The target is the phage gp6-like head-tail connector protein from Bacillales.

Target sequence: MKPEEVPVEMLEDFKARMRIFHKTEDKNLRRLLSSSYAAVQSTCGKFDIKNNIEGEELVFERARYAYYDSVEFFEPNFVRRLHAFGMSLVVLEDETV

Starting nanobody, numbered sequentially along the chain: QVQLVESGGGLVQAGGSLRLSCAASGFTSSIPAAHWYRQAPGKEREWVAAIIIRRGTTHYADSVKGRFTISRDNAKNTVYLQMNSLKPEDTAVYYCNVVSFPYGQSFEDYWGQGTQVTVSS

Backbone model:
């Protein structure tokens, strides 16, 4: 997902979670969401963010860490959730077993 | 135990200045960001200012731009709000808010108990 493809609803949900009330960083926030989606997929596997609540939560949390210049703490702090999410994506791909 | 203690509020005439302080203790790691909020009687709590600590980046609500300055003293683990050219509409309880990233969890934020600022005309 490119930054310009981030839905307005997703951006506004993220801003509400972050309590960001200005528009001056909207372009940067779209970039953080886009890069965080790519990073979570790189770690866990591909998924559709519109159809995956845990995936979206992980994307929002990574973007939060990046916004506060703390992204290096995201994976260590989320190692168990990232692993569990990645395993859940494998199980879903094997539903016909 | 995490604690935030605001101080520096009081009664001041319009056009005057106050400096609010928020002393943070009990955090196991550096504080990534801090905010000031305010709440006037009968109104919802409103955001005033933010500082992202590592970059020193600051943001302000439009109603306070040019009059208020958020800053931090890293050695004292304290966040400040310098309020100049105060107006009666700035009268509120001012709250400090600090974000934290506990291990393996969504972020948490912490709030102080607030300090009253009253600006008389």
């Amino acid at each position: 997902m490119k930054p310009e493809e981030v839905p307005v609803e997703m951006l506004e949900d993220f801003k509400a979670r972050m309590r960001i009330f200005h528009k001056t960083e909207d372009k940067n926030l779209r970039r953080l969401l886009s890069s965080s989606y790519a990073a979570v997929q790189s770690t866990c596997g591909k998924f559709d963010i519109k159809n995956n609540i845990e995936g979206e939560e992980l994307v929002f949390e990574r973007a939060r860490y990046a916004y506060y210049d703390s992204v290096e703490f995201f994976e260590p702090n989320f190692v168990r959730r990232l692993h569990a999410f990645g395993m859940s994506l494998v199980v879903l791909e094997d539903e016909t077993v | 135990q995490v604690q935030l203690v605001e101080s520096g509020g009081g009664l001041v005439q319009a056009g005057g200045s106050l400096r609010l302080s928020c002393a943070a203790s009990g955090f196991t790691s550096s504080i990534p960001a801090a905010h000031w909020y305010r709440q006037a009687p009968g109104k919802e709590r409103e955001w005033v200012a933010a500082i992202i600590i590592r970059r020193g980046t600051t943001h302000y609500a439009d109603s306070v731009k040019g009059r208020f300055t958020i800053s931090r003293d890293n050695a004292k683990n304290t966040v400040y709000l310098q309020m100049n050219s105060l107006k009666p509409e700035d009268t509120a309880v001012y709250y400090c808010n600090v974000v934290s990233f506990p291990y393996g969890q969504s972020f948490e934020d912490y709030w102080g108990q607030g300090t009253q600022v009253t600006v008389s005309s």

All structures and outcomes here were computed, and none was confirmed by experiment.

## Step 1: CDR1 and CDR3

The binder's Ser30→Ile in CDR1, with Tyr103→Ile and Ser106→Gly in CDR3, left predicted binding essentially unchanged. Tyr103 had rested against the target's Pro76, whereas isoleucine only grazed the target's Asn77. Position 30 made no lasting contact in either form, and position 106 stayed peripheral. The starting design remained the current lead.

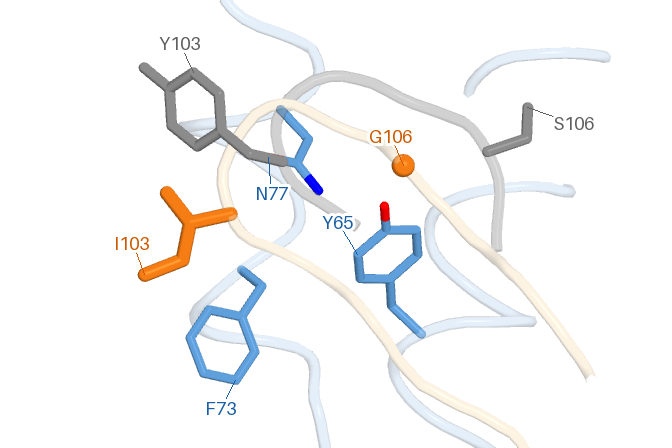
Tyr103→Ile and Ser106→Gly, with the old binder laid onto the new pose, old side chains in gray, new in orange, and target Tyr65, Phe73 and Asn77 in blue. In every panel, a dashed line is a polar contact in that particular model; the discussion ignores those that don't recur across predictions.

## Step 2: Two tyrosines

Arg55→Tyr in CDR2 and Val99→Tyr in CDR3 came out far behind in the prediction. Arg55 had formed a salt bridge with target Asp69 and a hydrogen bond to the backbone of target Tyr67, while Val99 had lain against target Tyr68. The variant could not be placed reliably, so lost charge pairing and crowding are only possible explanations.

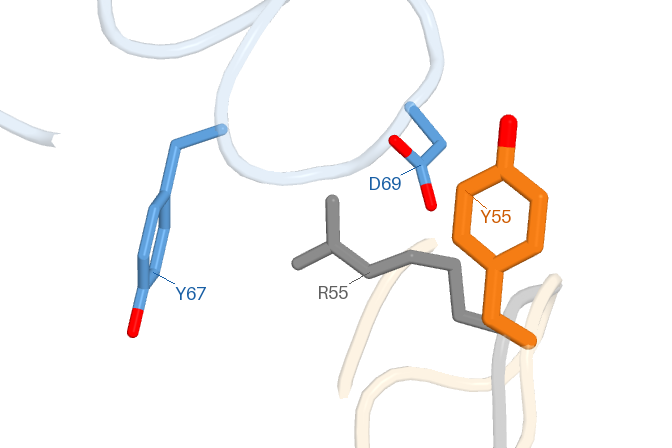
Arg55→Tyr near target Tyr67 and Asp69, with the variant laid onto the earlier pose.

## Step 3: The CDR3 phenylalanines

Predicted binding was sharply reduced by Phe101→Tyr with Phe107→Ile. Phe101 had nestled among the target's Arg64, Tyr65, Tyr68 and Ser70, and Phe107 had met the same arginine. An added hydroxyl or a missing ring may have spoiled the fit on this helical surface, but the variant's position was too uncertain to tell.

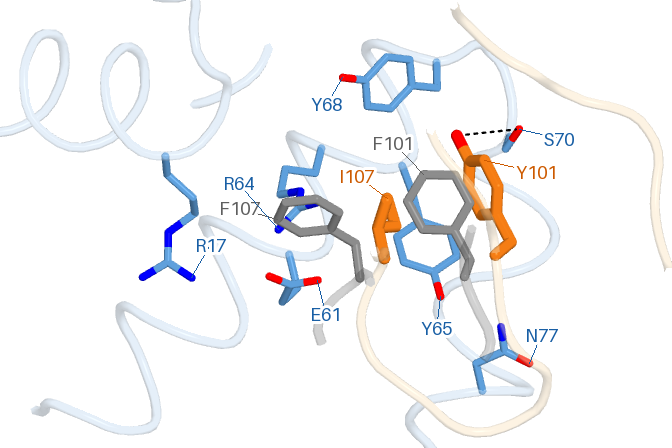
Phe101→Tyr and Phe107→Ile around target Arg64, Tyr65, Tyr68 and Ser70.

## Step 4: Positions 32 and 106

Pro32→Val in CDR1, together with Ser106→Gly, was predicted to be helpful. Proline had only skimmed the target's Tyr68 and Ser70, but valine sat firmly against Tyr68, offering a branched nonpolar surface to its ring. Gly106 made just a glancing contact with target Tyr65, so valine seemed the likelier contributor, although it was not tested alone. Both changes entered the current lead.

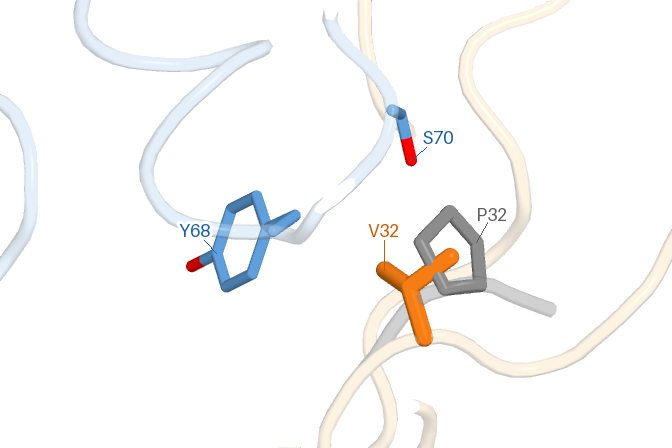
Pro32→Val beside target Tyr68 and Ser70.

## Step 5: A shift in charge

Arg54→Ser in CDR2 and Phe107→Glu were together predicted to be harmless, though neither was kept. Serine gave up the salt bridge to target Glu72 but still hydrogen-bonded to target Asp69. Glutamate largely lost the packing that Phe107 now had with the target's Arg64, Tyr65 and Tyr68. Its negative charge near that arginine may have compensated, as may the shift of the binder's Phe101 from target Phe73 to Tyr68.

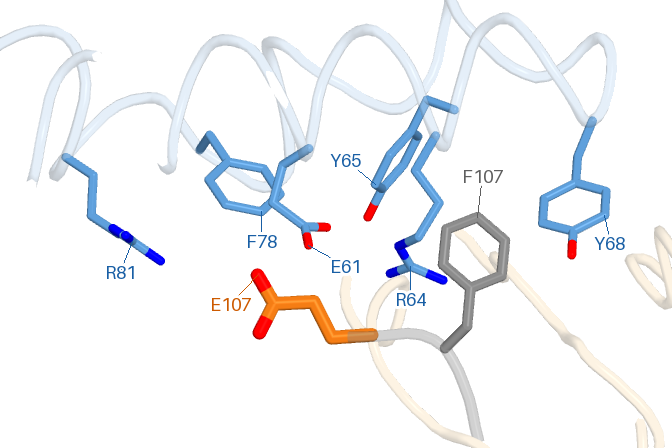
Phe107→Glu near target Arg64, Tyr65 and Tyr68.

## Step 6: Positions 32 and 102

With Val32→Tyr and the CDR3 change Pro102→Glu, predicted binding was reduced. The larger tyrosine traded valine's close fit on target Tyr68 for faint contacts with that residue and nearby Ser70 and Phe73, suggesting that the site suited a compact side chain. Neither residue at position 102 engaged the target consistently, so the contacts did not reveal glutamate's part.

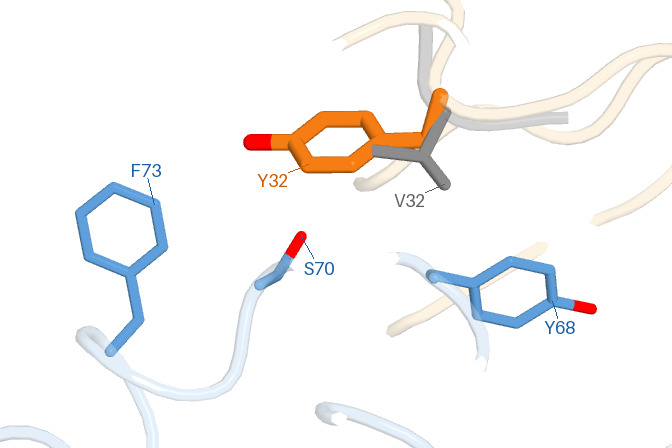
Val32→Tyr with target Tyr68, Ser70 and Phe73.

## Step 7: Proline and leucine

The pair Val32→Pro and Phe107→Leu came out behind in the prediction. Restoring proline loosened the contact with target Tyr68 again, while leucine reached the target's Arg64 and Tyr68 but not Tyr65. New hydrogen bonds elsewhere, including one from the binder's His35 to target Tyr68, apparently did not make up the difference.

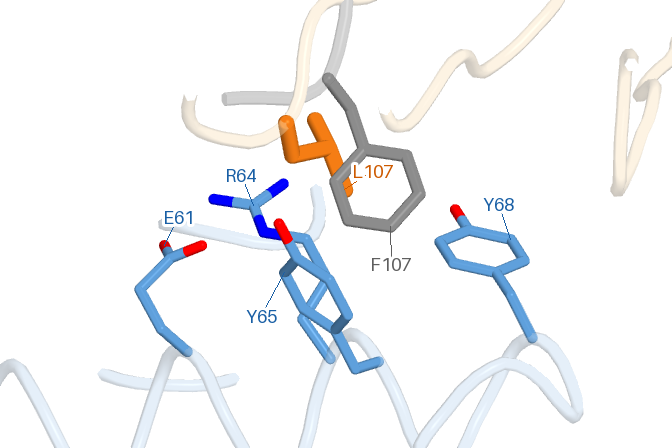
Phe107→Leu among target Glu61, Arg64, Tyr65 and Tyr68.

## Step 8: Larger side chains at 33 and 109

Ala33→Ile in CDR1 plus Asp109→Trp in CDR3 was predicted to be harmful. Isoleucine added target Tyr67 to alanine's contact with Tyr68, but the binder's Ile52 lost its own hold on Tyr68, perhaps through crowding. Tryptophan lay against target Arg19 without the negative charge that had let aspartate form a salt bridge there. Either change could have been responsible.

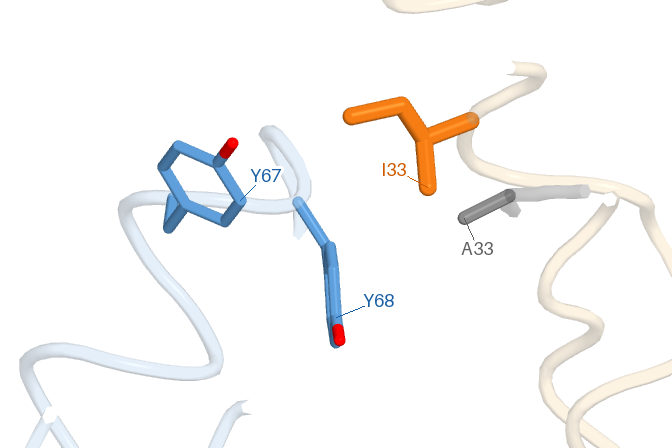
Ala33→Ile next to target Tyr67 and Tyr68.

## Step 9: CDR2 and CDR3

Combining Arg55→Gly, Gly104→Ile and Phe107→Tyr reduced predicted binding. In the current lead, Arg55 paired with the target's Glu25 and Asp69, whereas glycine offered only a backbone hydrogen bond to Asp69. Tyr107 retained target Arg64 but lost Tyr65 and Tyr68, and position 104 merely brushed target Asn77 either way. The lost salt bridges and aromatic packing were both plausible causes.

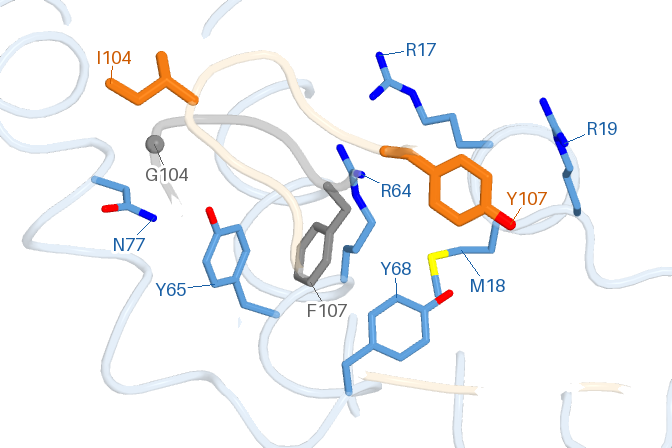
Phe107→Tyr and Gly104→Ile with target Arg64, Tyr65, Tyr68 and Asn77.

## Step 10: Lysine and leucine

After Arg54→Lys and Phe101→Leu, predicted binding was about the same. Lysine preserved the salt bridge with target Glu72, though not the hydrogen bond to the backbone of target Asp69. Leucine kept contact with target Phe73 and added Tyr65, suggesting that position 101 did not need a ring. The current lead was retained.

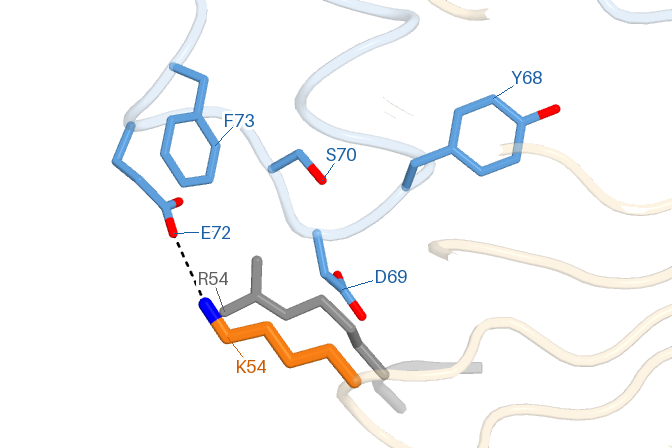
Arg54→Lys near target Asp69 and Glu72.

## Step 11: Polar residues at 33 and 106

Ala33→Asn with Gly106→Ser was predicted to be very harmful, and no dependable binding arrangement emerged. Ala33 had sat against target Tyr68, where a larger, polar amide might be hard to bury. Because the starting design had accommodated Ser106, asparagine was the stronger suspect.

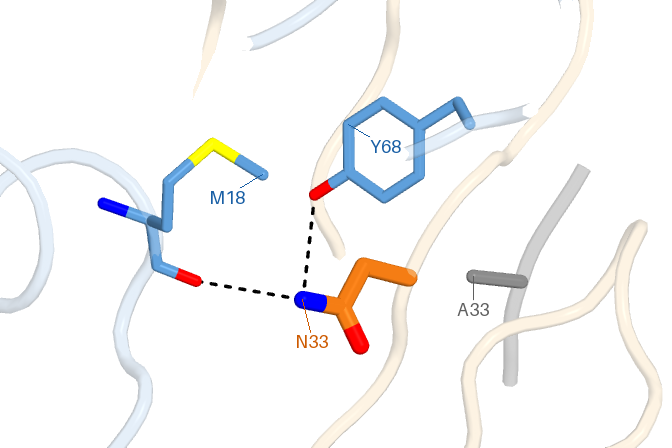
Ala33→Asn with target Met18 and Tyr68.

## Step 12: Two CDR2 positions

The variant carrying Arg54→His and His59→Lys fell far behind in the prediction. Arg54 had engaged the target's Asp69 and Glu72. His59 had fitted against a target loop, touching His22 and hydrogen-bonding to Thr24 and Glu25. A shorter, mostly neutral histidine might miss the acidic pair, and a long lysine might fit the loop poorly, but no trustworthy placement was available to check either idea.

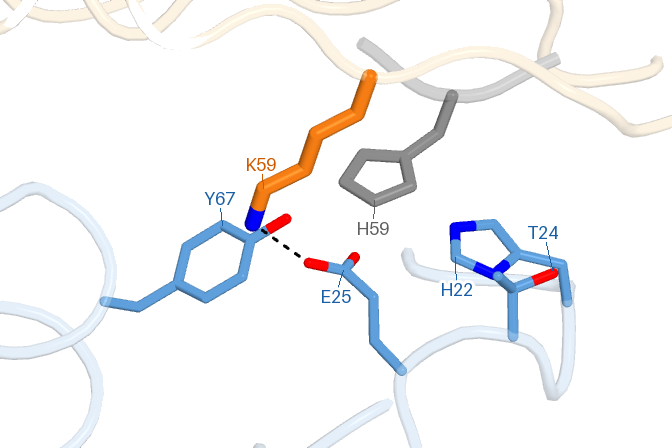
His59→Lys by target His22, Thr24 and Glu25.

## Step 13: Two serines

His59→Ser and Gly104→Ser made little difference to predicted binding and were not carried forward. Ser59 lost histidine's hydrogen bonds and scarcely reached target Glu25, while Ser104 stayed at the fringe of target Asn77. New contacts, such as that between framework Trp47 and target Thr24, may have offset the loss. His59 thus appeared replaceable.

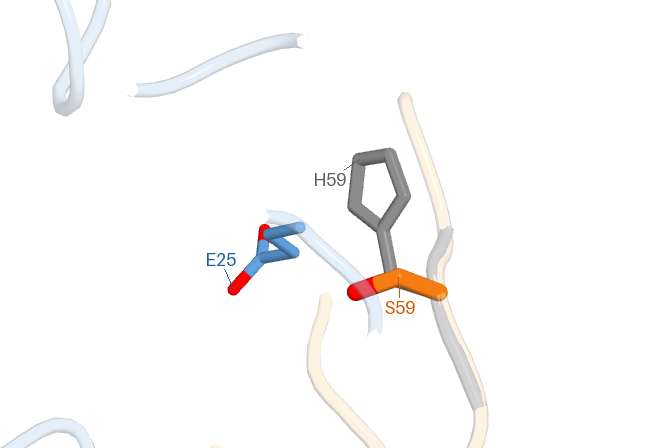
His59→Ser near target Glu25, with the old binder laid onto the new pose.

## Step 14: Neighbors in CDR3

Phe101→Leu with Pro102→Ser greatly improved predicted binding, and this variant became the current lead. Leucine again spanned the target's Tyr65 and Phe73. Where proline had made no stable contact, the Ser102 backbone hydrogen-bonded to target Asn77, and the binder's Tyr103 settled against target Pro76. Some contacts disappeared, including the salt bridge from Arg55 to target Asp69.

Leu101 had brought no gain alongside Lys54 in step 10, which pointed to Ser102 or to the combination. Replacing proline frees a backbone NH and relaxes the chain's geometry, which may have let the loop fit the helix more closely.

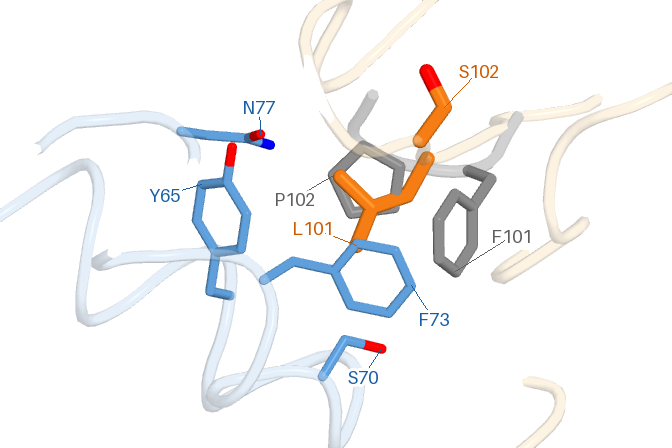
Phe101→Leu and Pro102→Ser with target Tyr65, Phe73 and Asn77.

## Step 15: Nonpolar side chains

Ser30→Ile and Ala34→Met in CDR1, along with Val99→Ile, came out ahead in the prediction, and all three joined the current lead. Ile30 pressed against target Phe73, which serine had only grazed. Ile99 lightly reached the target's Arg19 and Tyr68, where valine by now had no regular contact, and position 34 stayed out of the interface. Covering Phe73 was a plausible source of the gain, although Ile30 had made no such contact with the different CDR3 of step 1.

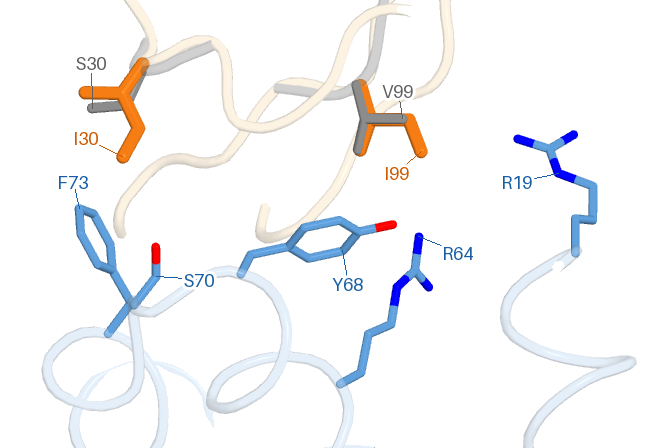
Ser30→Ile and Val99→Ile with target Arg19, Tyr68 and Phe73.

## Step 16: Positions 107 and 109

Predicted binding was greatly reduced when Phe107→Thr was paired with Asp109→Phe. The small threonine kept target Arg64 but lost Tyr65 and Tyr68. Phe109 gave up the salt bridge to target Arg19 for a slight touch on Arg64, and the binder's Leu101 slipped off target Phe73. As in step 8, losing the charge pair may have contributed.

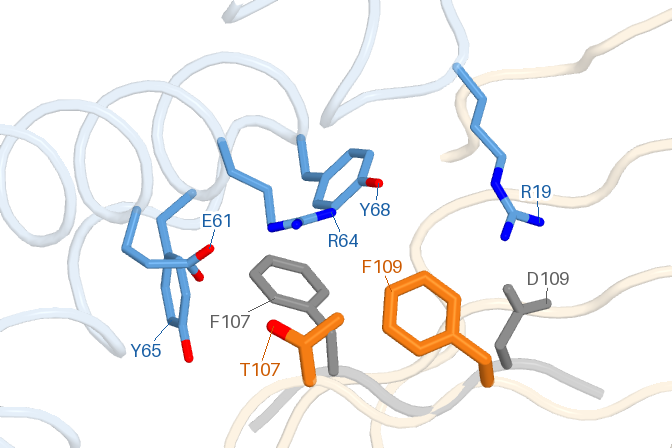
Phe107→Thr and Asp109→Phe around target Arg19, Arg64, Tyr65 and Tyr68.

## Step 17: Along CDR3

Tyr103→His, Gly106→Asn and Phe107→Tyr were jointly predicted to be very harmful. Tyr103 had covered the target's Phe73 and Pro76, whereas histidine only skimmed Asn77. Asn106 lost glycine's faint contacts, and Tyr107 let go of target Tyr65. The hydrogen bond from Ser102 to target Asn77 also vanished, suggesting a wider disturbance of the loop.

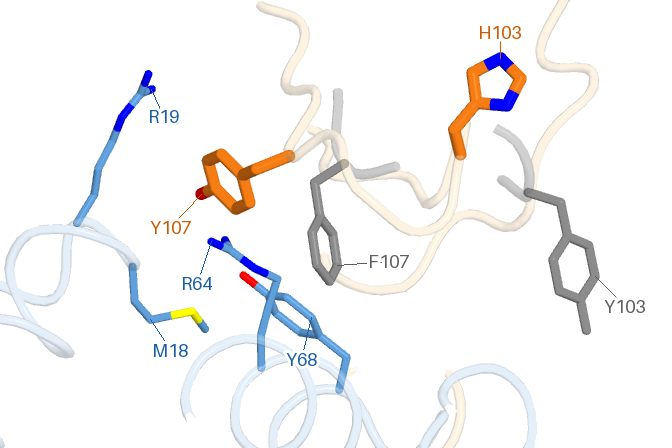
Phe107→Tyr and Tyr103→His with target Arg19, Arg64 and Tyr68, the old binder laid onto the new pose.

## The final design and what the predictions favor

The best design came from step 15 and finished far ahead of the start in predicted binding, with a confidently modelled interface. It carried Ser30→Ile, Pro32→Val, Ala34→Met, Val99→Ile, Phe101→Leu, Pro102→Ser and Ser106→Gly.

Final sequence: QVQLVESGGGLVQAGGSLRLSCAASGFTSIIVAMHWYRQAPGKEREWVAAIIIRRGTTHYADSVKGRFTISRDNAKNTVYLQMNSLKPEDTAVYYCNVISLSYGQGFEDYWGQGTQVTVSS

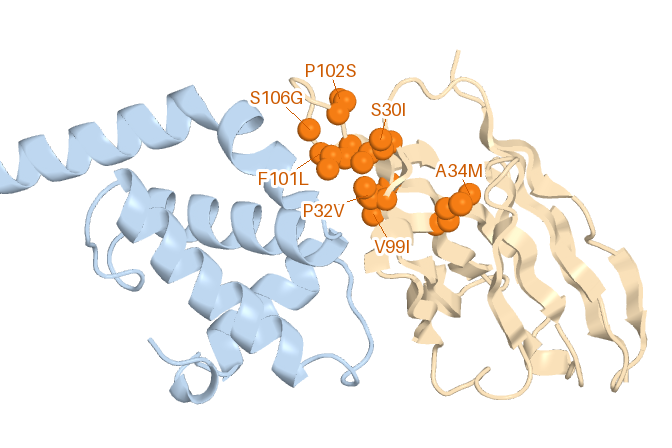
The final complex, with the target in pale blue, the binder in pale orange and the side chains that differ from the start as orange spheres.

The predictions favor a binder that covers the target's helical aromatic residues with closely fitting nonpolar side chains. That means compact Val32 and Ala33, along with Ile52, against target Tyr68, and Ile30, Leu101 and Tyr103 around target Phe73. Phenylalanine at 107 gave the broadest coverage of the target's Arg64, Tyr65 and Tyr68, although glutamate was tolerated in one pairing. They also favor a CDR3 backbone able to hydrogen-bond to target Asn77, as at Ser102 and Gly104.

Around this core, the favored design paired opposite charges: Asp109 with target Arg19, Arg54 with target Glu72, and Arg55 with target Glu25. Trp47 and His59 met the target loop around His22. Position 54 accepted serine or lysine, and position 59 accepted serine.

Because changes always came in groups, the cautions are inferences. The predictions argue against proline or tyrosine at 32, larger residues at 33, removing the charge at 55 or 109, and adding a hydroxyl to a phenylalanine ring at 101 or 107.